# A nanobody against a bS18 acetyltransferase, change by change

We begin with a 124-residue nanobody, modelled with all three of its CDR loops against the [ribosomal protein bS18]-alanine N-acetyltransferase from Calditrichota.

Here is the starting design: QWQLVESGGGLVQAGGSLRLSCTASGRILFNKAMGWYRQTAGNEREWVAYIIGGRTTNYADSVKGRFTISRDNAKNTVYLQMNSLKPEDTAVYYCAALDLTIDDGVINLTPESWGQGTPVTVSS

And here is the target: MSDRLTTRYMTVEDLDAVMEIERRVFIDPWSRKSYEFEIIENRYSLPLVLEYAGKIVGYAVVWQVYEEFHIASLAIAPEQQGRGWGKYLLETLLKLADNADYALLEVRPSNTRAIRMYEQFGFTRLGVRKRYYQNGEDALVMRKMLRKL

Predicted structure:
Amino acid sequence: MSDRLTTRYMTVEDLDAVMEIERRVFIDPWSRKSYEFEIIENRYSLPLVLEYAGKIVGYAVVWQVYEEFHIASLAIAPEQQGRGWGKYLLETLLKLADNADYALLEVRPSNTRAIRMYEQFGFTRLGVRKRYYQNGEDALVMRKMLRKL
Amino acid sequence: QWQLVESGGGLVQAGGSLRLSCTASGRILFNKAMGWYRQTAGNEREWVAYIIGGRTTNYADSVKGRFTISRDNAKNTVYLQMNSLKPEDTAVYYCAALDLTIDDGVINLTPESWGQGTPVTVSS
Repeated sequence: MSDRLTTRYMTVEDLDAVMEIERRVFIDPWSRKSYEFEIIENRYSLPLVLEYAGKIVGYAVVWQVYEEFHIASLAIAPEQQGRGWGKYLLETLLKLADNADYALLEVRPSNTRAIRMYEQFGFTRLGVRKRYYQNGEDALVMRKMLRKL
Repeated sequence: QWQLVESGGGLVQAGGSLRLSCTASGRILFNKAMGWYRQTAGNEREWVAYIIGGRTTNYADSVKGRFTISRDNAKNTVYLQMNSLKPEDTAVYYCAALDLTIDDGVINLTPESWGQGTPVTVSS
């Protein structure tokens, strides 16, 4: 019963756990203040956590801006990777994209595992944003069409 | 302590329109799932519409195409635009703040906080 995956709203009280994962997963982690902004102030934001057995094991931030469903952050705790939970979380996010025309994300080109997962979900490579990341690395922009044009 | 306050109810002729408002004090609503419900005497509250985030909406079949839920986060307010009103829309309308959980791909919305209600009467 309590040993299943549940997705729910991220709260400020979750941020110790979120930041612990954030710093381990990303070379260029968002700050705690950035996550506070997403929870408290960003009117376009839907920040979510993934729980298993009462523990936060992953999280995501989505921006819902008119026709665009932008997956701004998606992470699974390193010790929980390889269990299909990234795919589960992505599938869950896309169910919330009911009224969007397309989903969009940025990913490091070196993250070939994530790119393969996104391609399996119907994301295609749209373009490159030069020097997008803080260390000067480019971002691959990927898009999934959710409705016919 | 925060509160939800509905307004905009009243008496209207069949075929008319009303816009209900639900404003929160003490909390910011913009990333909270919100819903509208209605209740007639002797019956349980029935779900009318919900909004998740800024754009994910759904409606009860009985109001689909006639009612629109929306939000203005700058005013900390959720709206229900009710068009083409029918006598069967007569009820006390409540807004609710909703907990969102998603289990096995199923969206679950559970009311946690209610407003005091605003009565709507549609005469023929």

Numbering runs sequentially along each chain, with no antibody scheme. In CDR1, Phe30 rests on the target's Glu41, Asn42 and Arg43, while Ala33 meets target Tyr9. CDR2 makes hydrogen bonds around the target's Gln64 and Asn99, and framework residue Asn73 reaches target Arg43. CDR3 sets Leu100 against target Tyr9 and pairs the backbone of Ile102 with that of target Thr7.

All structures and binding outcomes here are a model's in silico predictions, not measurements. Every change is in the binder, and we compare each mutant with the baseline, the best design so far.

## Along the target's first strand

Our first mutant combines p.Ala33Lys in CDR1 with p.Asp103Ser in CDR3. Predicted binding is greatly reduced. In the baseline, Ala33 lies against target Tyr9 and hydrogen-bonds to it through the backbone, while Asp103 bonds to target Thr6. The model cannot place the mutant reliably, so we have no new contacts to compare. A long lysine may not fit where alanine sits, but we cannot separate the two changes.

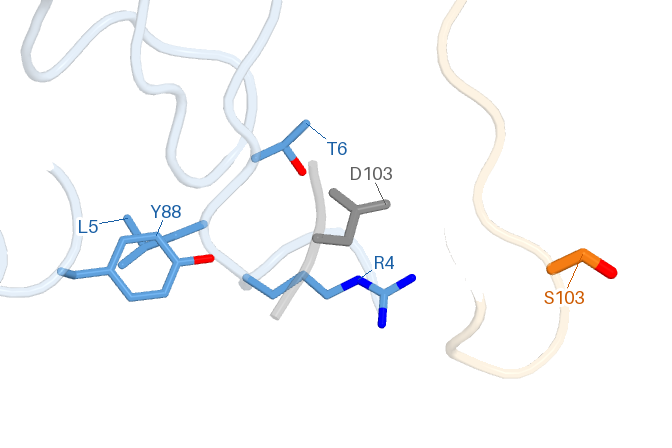
The p.Asp103Ser change, laid onto the starting pose, with the old side chain gray, the new one orange, and target Arg4, Leu5, Thr6 and Tyr88 blue. Each close-up shows one of several predicted models, with close polar atoms joined by dashes; a bond that most other predictions lack is treated as absent in the text.

Returning to the start, we pair p.Lys32Arg with p.Asp103Thr. This mutant outperforms the baseline in silico. Lys32 only grazes target Tyr9, whereas Arg32 packs against it, as a flat guanidinium group often does with an aromatic ring. Thr103 keeps the hydrogen bond to target Thr6 and adds packing on target Arg4. Either gain could matter, and the improvement comes despite binder Thr56 losing its bond to target Gln64. Both changes enter the baseline.

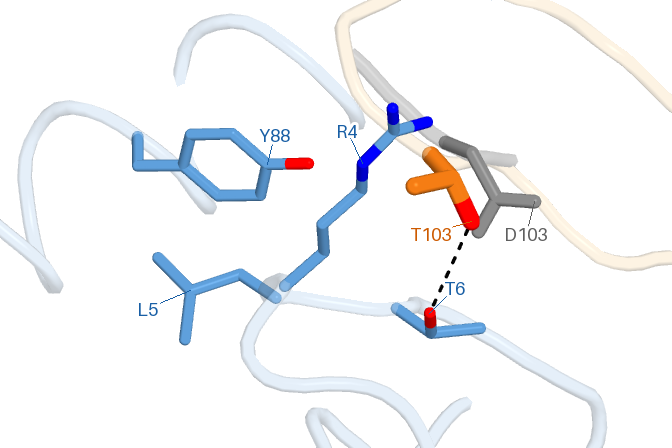
The p.Asp103Thr change beside target Arg4, Leu5, Thr6 and Tyr88.

Now take p.Arg32Gly alone. Predicted binding is essentially unchanged. Glycine merely brushes the target's Tyr9 and Leu46, but binder Leu29 now packs on that tyrosine and the backbone of binder Leu98 bonds to it. These contacts may compensate for the missing side chain, so arginine looks dispensable in this setting. The baseline keeps Arg32.

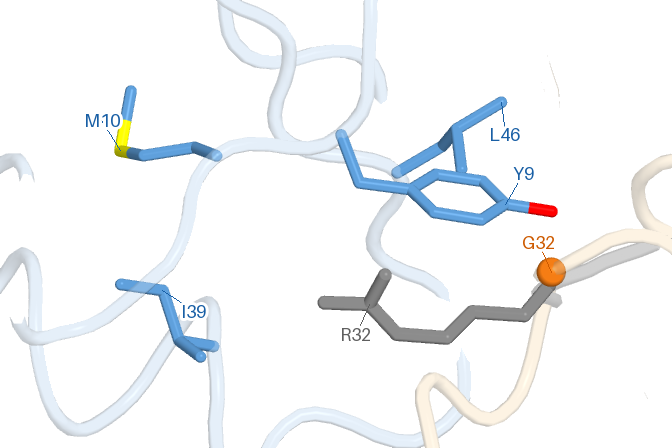
The p.Arg32Gly change with target Tyr9, Met10, Ile39 and Leu46.

## CDR2 and the loop around target Asn99

In CDR2, we make p.Arg55Ser together with p.Thr57Asn, and computed binding goes up. In the baseline, Arg55 engages only target Asn99. Ser55 stays on that residue and adds hydrogen bonds to target Gln64 and the backbone of target Leu96, perhaps because a shorter side chain lets the loop settle closer. Position 57 goes from no lasting contact to a faint touch on target Asn99. The contacts point to position 55, although no mutant isolates its share. We carry both changes forward.

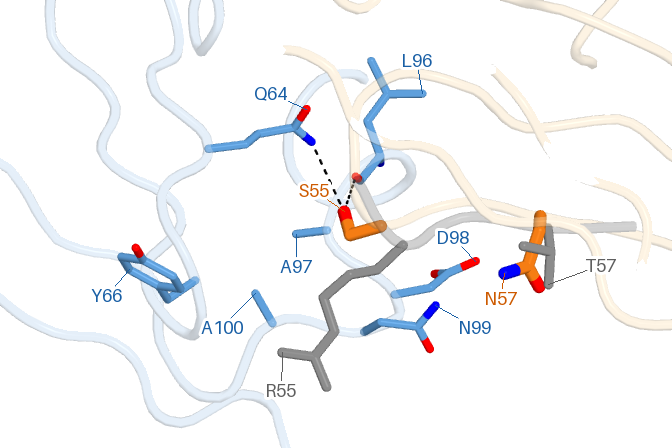
The p.Arg55Ser and p.Thr57Asn changes near target Gln64, Tyr66 and the stretch from Leu96 to Ala100.

## CDR1 and the loop around target Arg43

Next, p.Phe30Gly removes an aromatic side chain from CDR1. Predicted binding is greatly improved. Phe30 lies on the target's Glu41 and Arg43, while Gly30 hardly meets the surface, so look at its neighbours. Binder Ile28 takes over the packing on those same residues, and binder Asn31 gains a backbone-to-backbone hydrogen bond with target Ser45. Binder Ser55 gives up bonds to the backbones of target Leu96 and Asn99. A reasonable inference is that glycine supplies the room or flexibility for CDR1 to fit better as a whole. Gly30 joins the baseline.

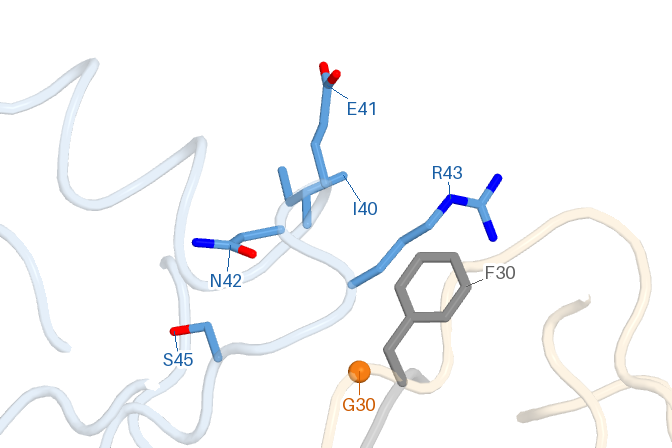
The p.Phe30Gly change facing target Ile40, Glu41, Asn42, Arg43 and Ser45.

## CDR3 beside target Arg4 and Thr6

With p.Thr103Gln, computed binding goes down. Threonine packs on target Arg4 and hydrogen-bonds to target Thr6, while glutamine does both with each of them, so the local contacts do not explain the drop. Binder Thr56 does lose its bond to the backbone of target Asp98, and holding a longer, flexible side chain still may carry a cost. We keep threonine.

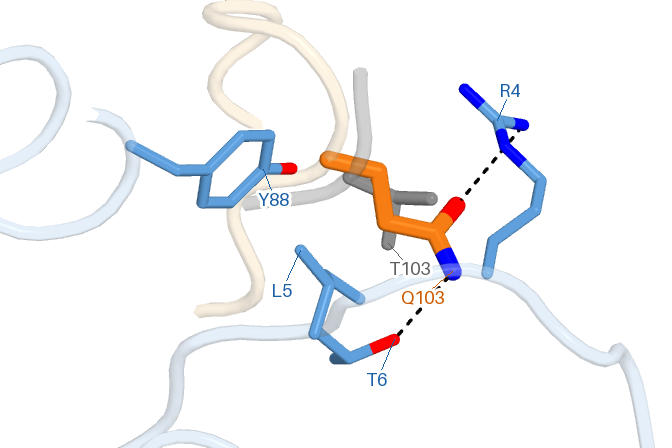
The p.Thr103Gln change among target Arg4, Leu5, Thr6 and Tyr88.

The mutant carrying p.Ile28Leu and p.Thr103Ile underperforms in silico. Leu28 covers the target's Glu41 and Arg43 just as isoleucine does. Ile103 packs on target Arg4 and Thr6 but has no hydroxyl to bond with the latter. Elsewhere, binder Asp104 gains a bond to target Tyr88, while binder Thr101 leaves target Thr6 and binder Ser55 loses its bond to the backbone of target Ala100. Together with the glutamine result, this suggests that position 103 suits a compact polar residue, though Leu28 may contribute. Neither change is kept.

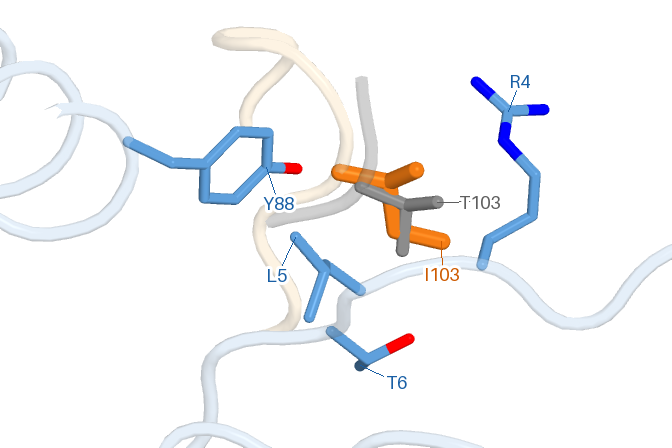
The p.Thr103Ile change with target Arg4, Leu5, Thr6 and Tyr88.

## Around target Gln64

Here we combine p.Gly54Glu in CDR2 with p.Leu98Val in CDR3. Computed binding goes down sharply. Both positions keep their backbone hydrogen bonds, 54 to target Gln64 and 98 to target Tyr9. Glu54 even adds packing on Gln64 and a bond to the backbone of target Tyr66, while binder Ser55 loses its bond to target Ala100. These contacts hardly explain so large a fall. Confining a charge in a tight turn could be costly, as could shortening Leu98. The baseline stands.

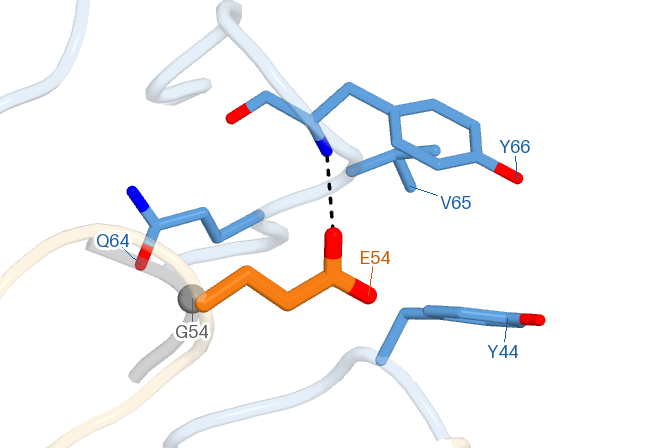
The p.Gly54Glu change next to target Tyr44, Gln64, Val65 and Tyr66.

CDR1 reaches the same patch, and there we try p.Asn31Tyr. It underperforms in silico by a wide margin. Asn31 hydrogen-bonds to the backbones of target Tyr44 and Gln64, and pairs its own backbone with target Ser45. Tyrosine packs on the target's Tyr44, Leu46 and Gln64, but keeps only the Gln64 bond. CDR2 also loosens, as Ile52, Ser55 and Thr56 lose contacts with target Leu96, Ala100 and Asp98, respectively. The small amide seems to suit this exposed backbone better than a bulky ring does, and Asn31 stays.

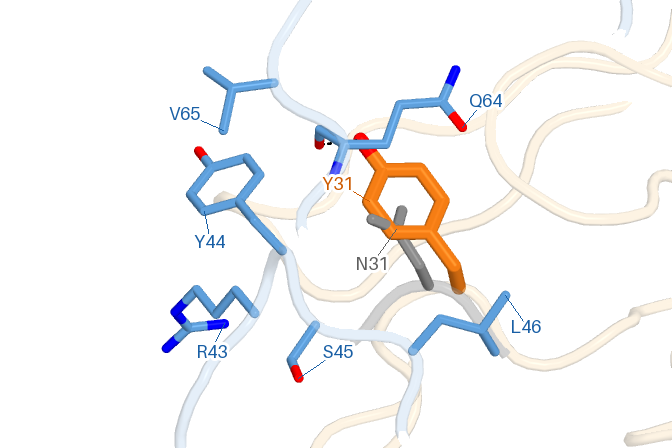
The p.Asn31Tyr change with target Arg43 through Leu46, Gln64 and Val65.

## Around target Tyr9

Consider a charge reversal in CDR3, p.Asp99Lys. Predicted binding is strongly reduced. Binder Asp99 only skims target Tyr9, and lysine finds no stable partner on the target. The losses appear in other loops: binder Asn31 lets go of the backbones of target Ser45 and Gln64, and binder Ser55 loses its bond to target Ala100. Asp99, which we retain, may therefore help organize the binding loops.

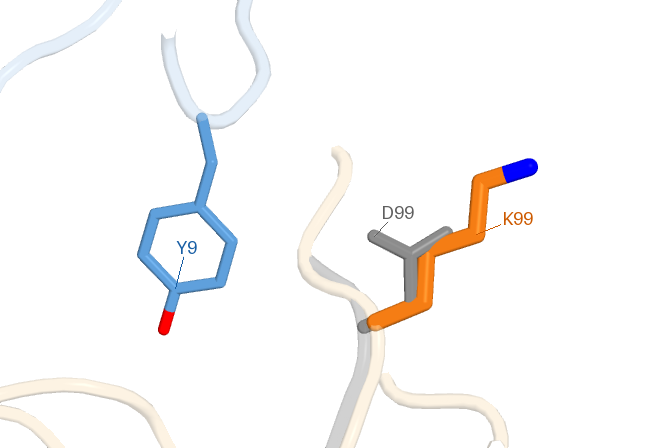
The p.Asp99Lys change beside target Tyr9.

Back in CDR1, we pair p.Asn31Val with p.Arg32Tyr, and computed binding goes down steeply. Val31 loses the asparagine's hydrogen bonds and just grazes target Ser45. In this baseline, Arg32 packs on target Tyr9 and bonds to the backbone of target Ile39, whereas Tyr32 scarcely reaches Tyr9. Binder Ser55, Thr56 and Asn73 shed contacts too. The result fits a need for asparagine at 31, but either change could contribute, and we keep neither.

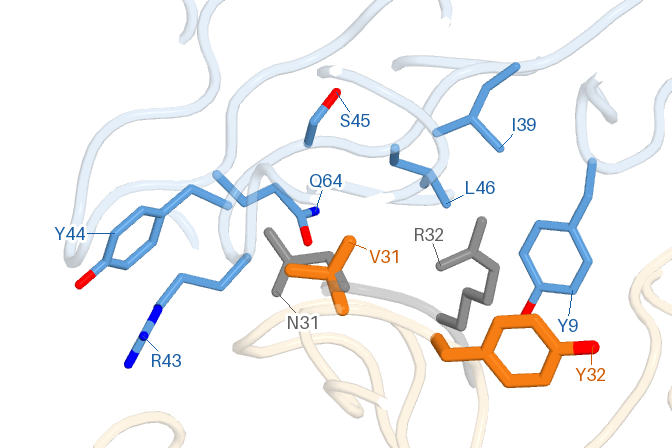
The p.Asn31Val and p.Arg32Tyr changes near target Tyr9, Ile39, Tyr44, Ser45 and Gln64.

Another mutant brings in two aromatic rings, through p.Arg32Trp and p.Leu100Tyr. It underperforms heavily in silico. Both original side chains lie against target Tyr9, and with them replaced the model finds no dependable binding arrangement. Crowding around that tyrosine is plausible, but we have no contacts to confirm it. The baseline holds.

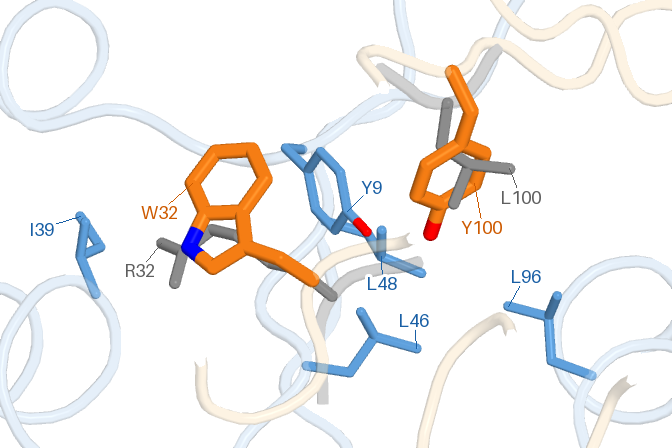
The p.Arg32Trp and p.Leu100Tyr changes with target Tyr9, Ile39, Leu46, Leu48 and Leu96.

What about p.Arg32Trp with p.Leu98Phe? Predicted binding is again greatly reduced. Trp32 still packs on target Tyr9, and Phe98 keeps its backbone bond to that residue. Missing are the arginine's bond to target Ile39 and the bond from binder Ser55 to target Ala100. Since glycine at 32 is tolerated in an earlier baseline, added bulk at either position may matter more than losing arginine. We set both changes aside.

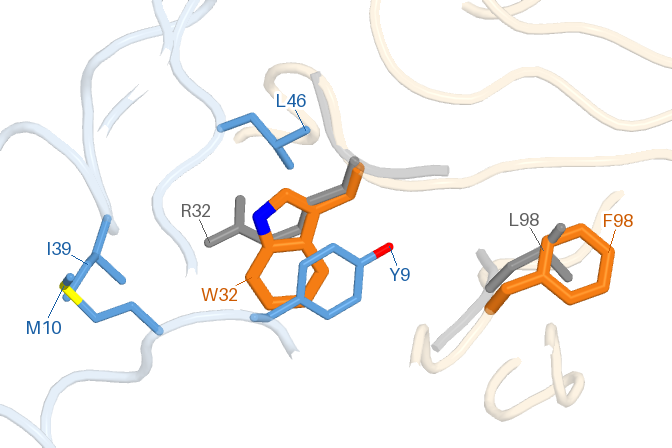
The p.Arg32Trp and p.Leu98Phe changes around target Tyr9, Met10, Ile39 and Leu46.

Now we make p.Leu100Arg on its own. Computed binding goes down a long way. Leucine rests on target Tyr9, whereas the arginine mutant cannot be positioned with confidence. The nearby target residues include Leu46, Leu48 and Leu96, a hydrophobic setting that probably suits a long, charged side chain poorly. Leu100 remains.

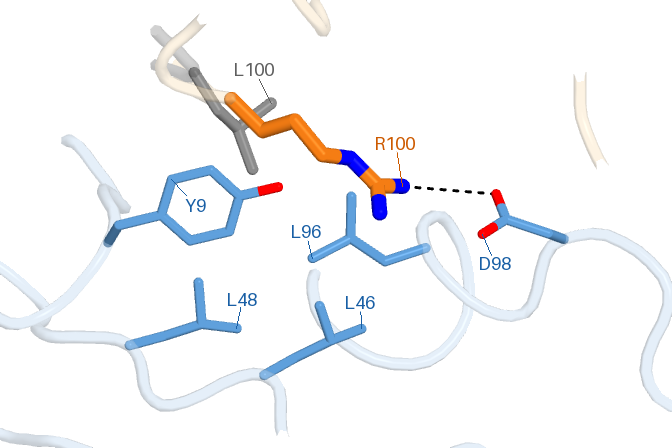
The p.Leu100Arg change with target Tyr9, Leu46, Leu48, Leu96 and Asp98.

## The CDR2 turn

With p.Gly54Pro, predicted binding is reduced. Glycine's backbone hydrogen-bonds to target Gln64; proline, which has no backbone NH, only packs there. Binder Ser55 loses its bonds to target Gln64 and Ala100, and binder Asn31 its pairing with target Ser45. A turn that prefers a small, flexible residue would fit both this result and the glutamate mutant. We keep Gly54.

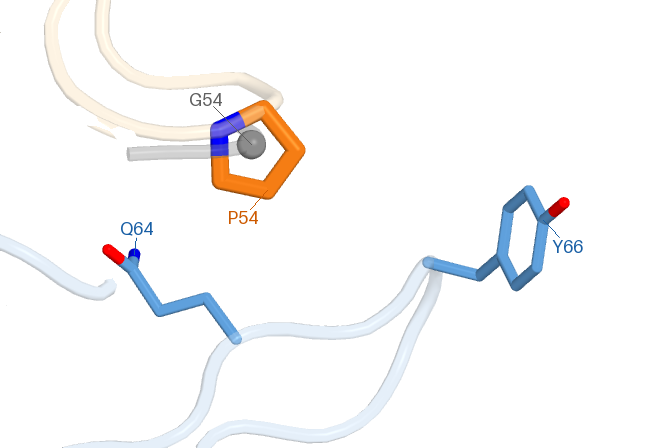
The p.Gly54Pro change beside target Gln64 and Tyr66.

One residue along, p.Ser55Leu leaves predicted binding about unchanged. Leucine gives up serine's hydrogen bonds to target Gln64 and Ala100, keeps the backbone bond to target Asn99, and packs on both Asn99 and Ala100. Packing apparently makes up for the lost polar contacts. Ser55 stays in the baseline.

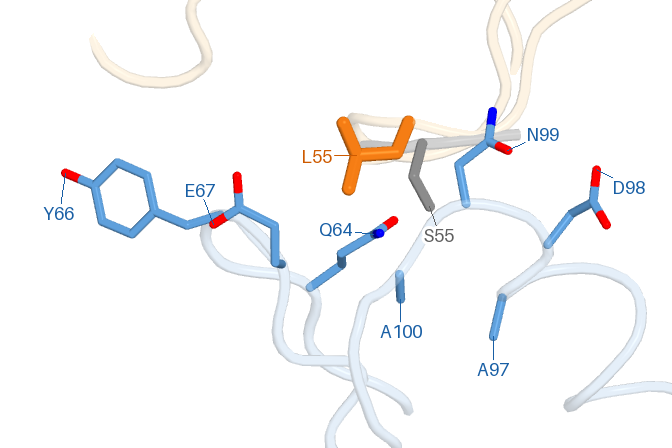
The p.Ser55Leu change near target Gln64, Tyr66, Asn99 and Ala100.

## The whole interface

The best design overall carries p.Phe30Gly, p.Lys32Arg, p.Arg55Ser, p.Thr57Asn and p.Asp103Thr. It far outperforms the start in silico, and its interface is predicted with confidence.

Here is its sequence: QWQLVESGGGLVQAGGSLRLSCTASGRILGNRAMGWYRQTAGNEREWVAYIIGGSTNNYADSVKGRFTISRDNAKNTVYLQMNSLKPEDTAVYYCAALDLTITDGVINLTPESWGQGTPVTVSS

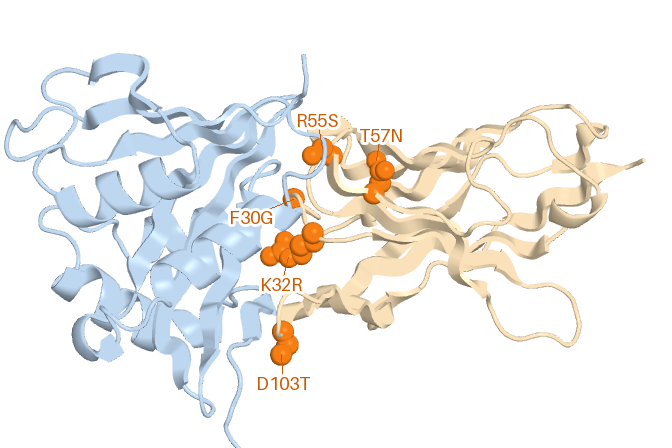
The whole final complex, with the target pale blue, the binder pale orange, and side chains that differ from the start as orange spheres.

So what does this target want? In CDR1, the predictions favor glycine at 30, with Ile28 covering target Glu41 and Arg43, and asparagine at 31 to bond with the target's backbone. Around target Tyr9, they favor keeping the binder's small Ala33, hydrophobic Leu100 and acidic Asp99, even though that aspartate hardly touches the target. Arginine serves at 32, with glycine tolerated in the one setting tested.

In CDR2, they favor glycine at 54 and accept either serine or leucine at 55. In CDR3, the best design pairs the backbone of Ile102 with target Thr7 and lays its side chain on target Thr92 and Leu96, while Asp104 forms a salt bridge with target Arg4, though no mutant tests either position. Between them, the preferred residue at 103 is threonine, compact and able to bond with target Thr6.

The predictions argue against positive charge at binder positions 99 and 100, proline at 54, and tyrosine at 31. Aromatics at 32, lysine at 33, glutamate at 54 and replacements for Leu98 also look unfavorable, although we see them only in paired changes. Across this surface, extra local contacts do not reliably raise predicted binding, and the favored side chains tend to be those that leave the neighbouring loops and their hydrogen bonds in place.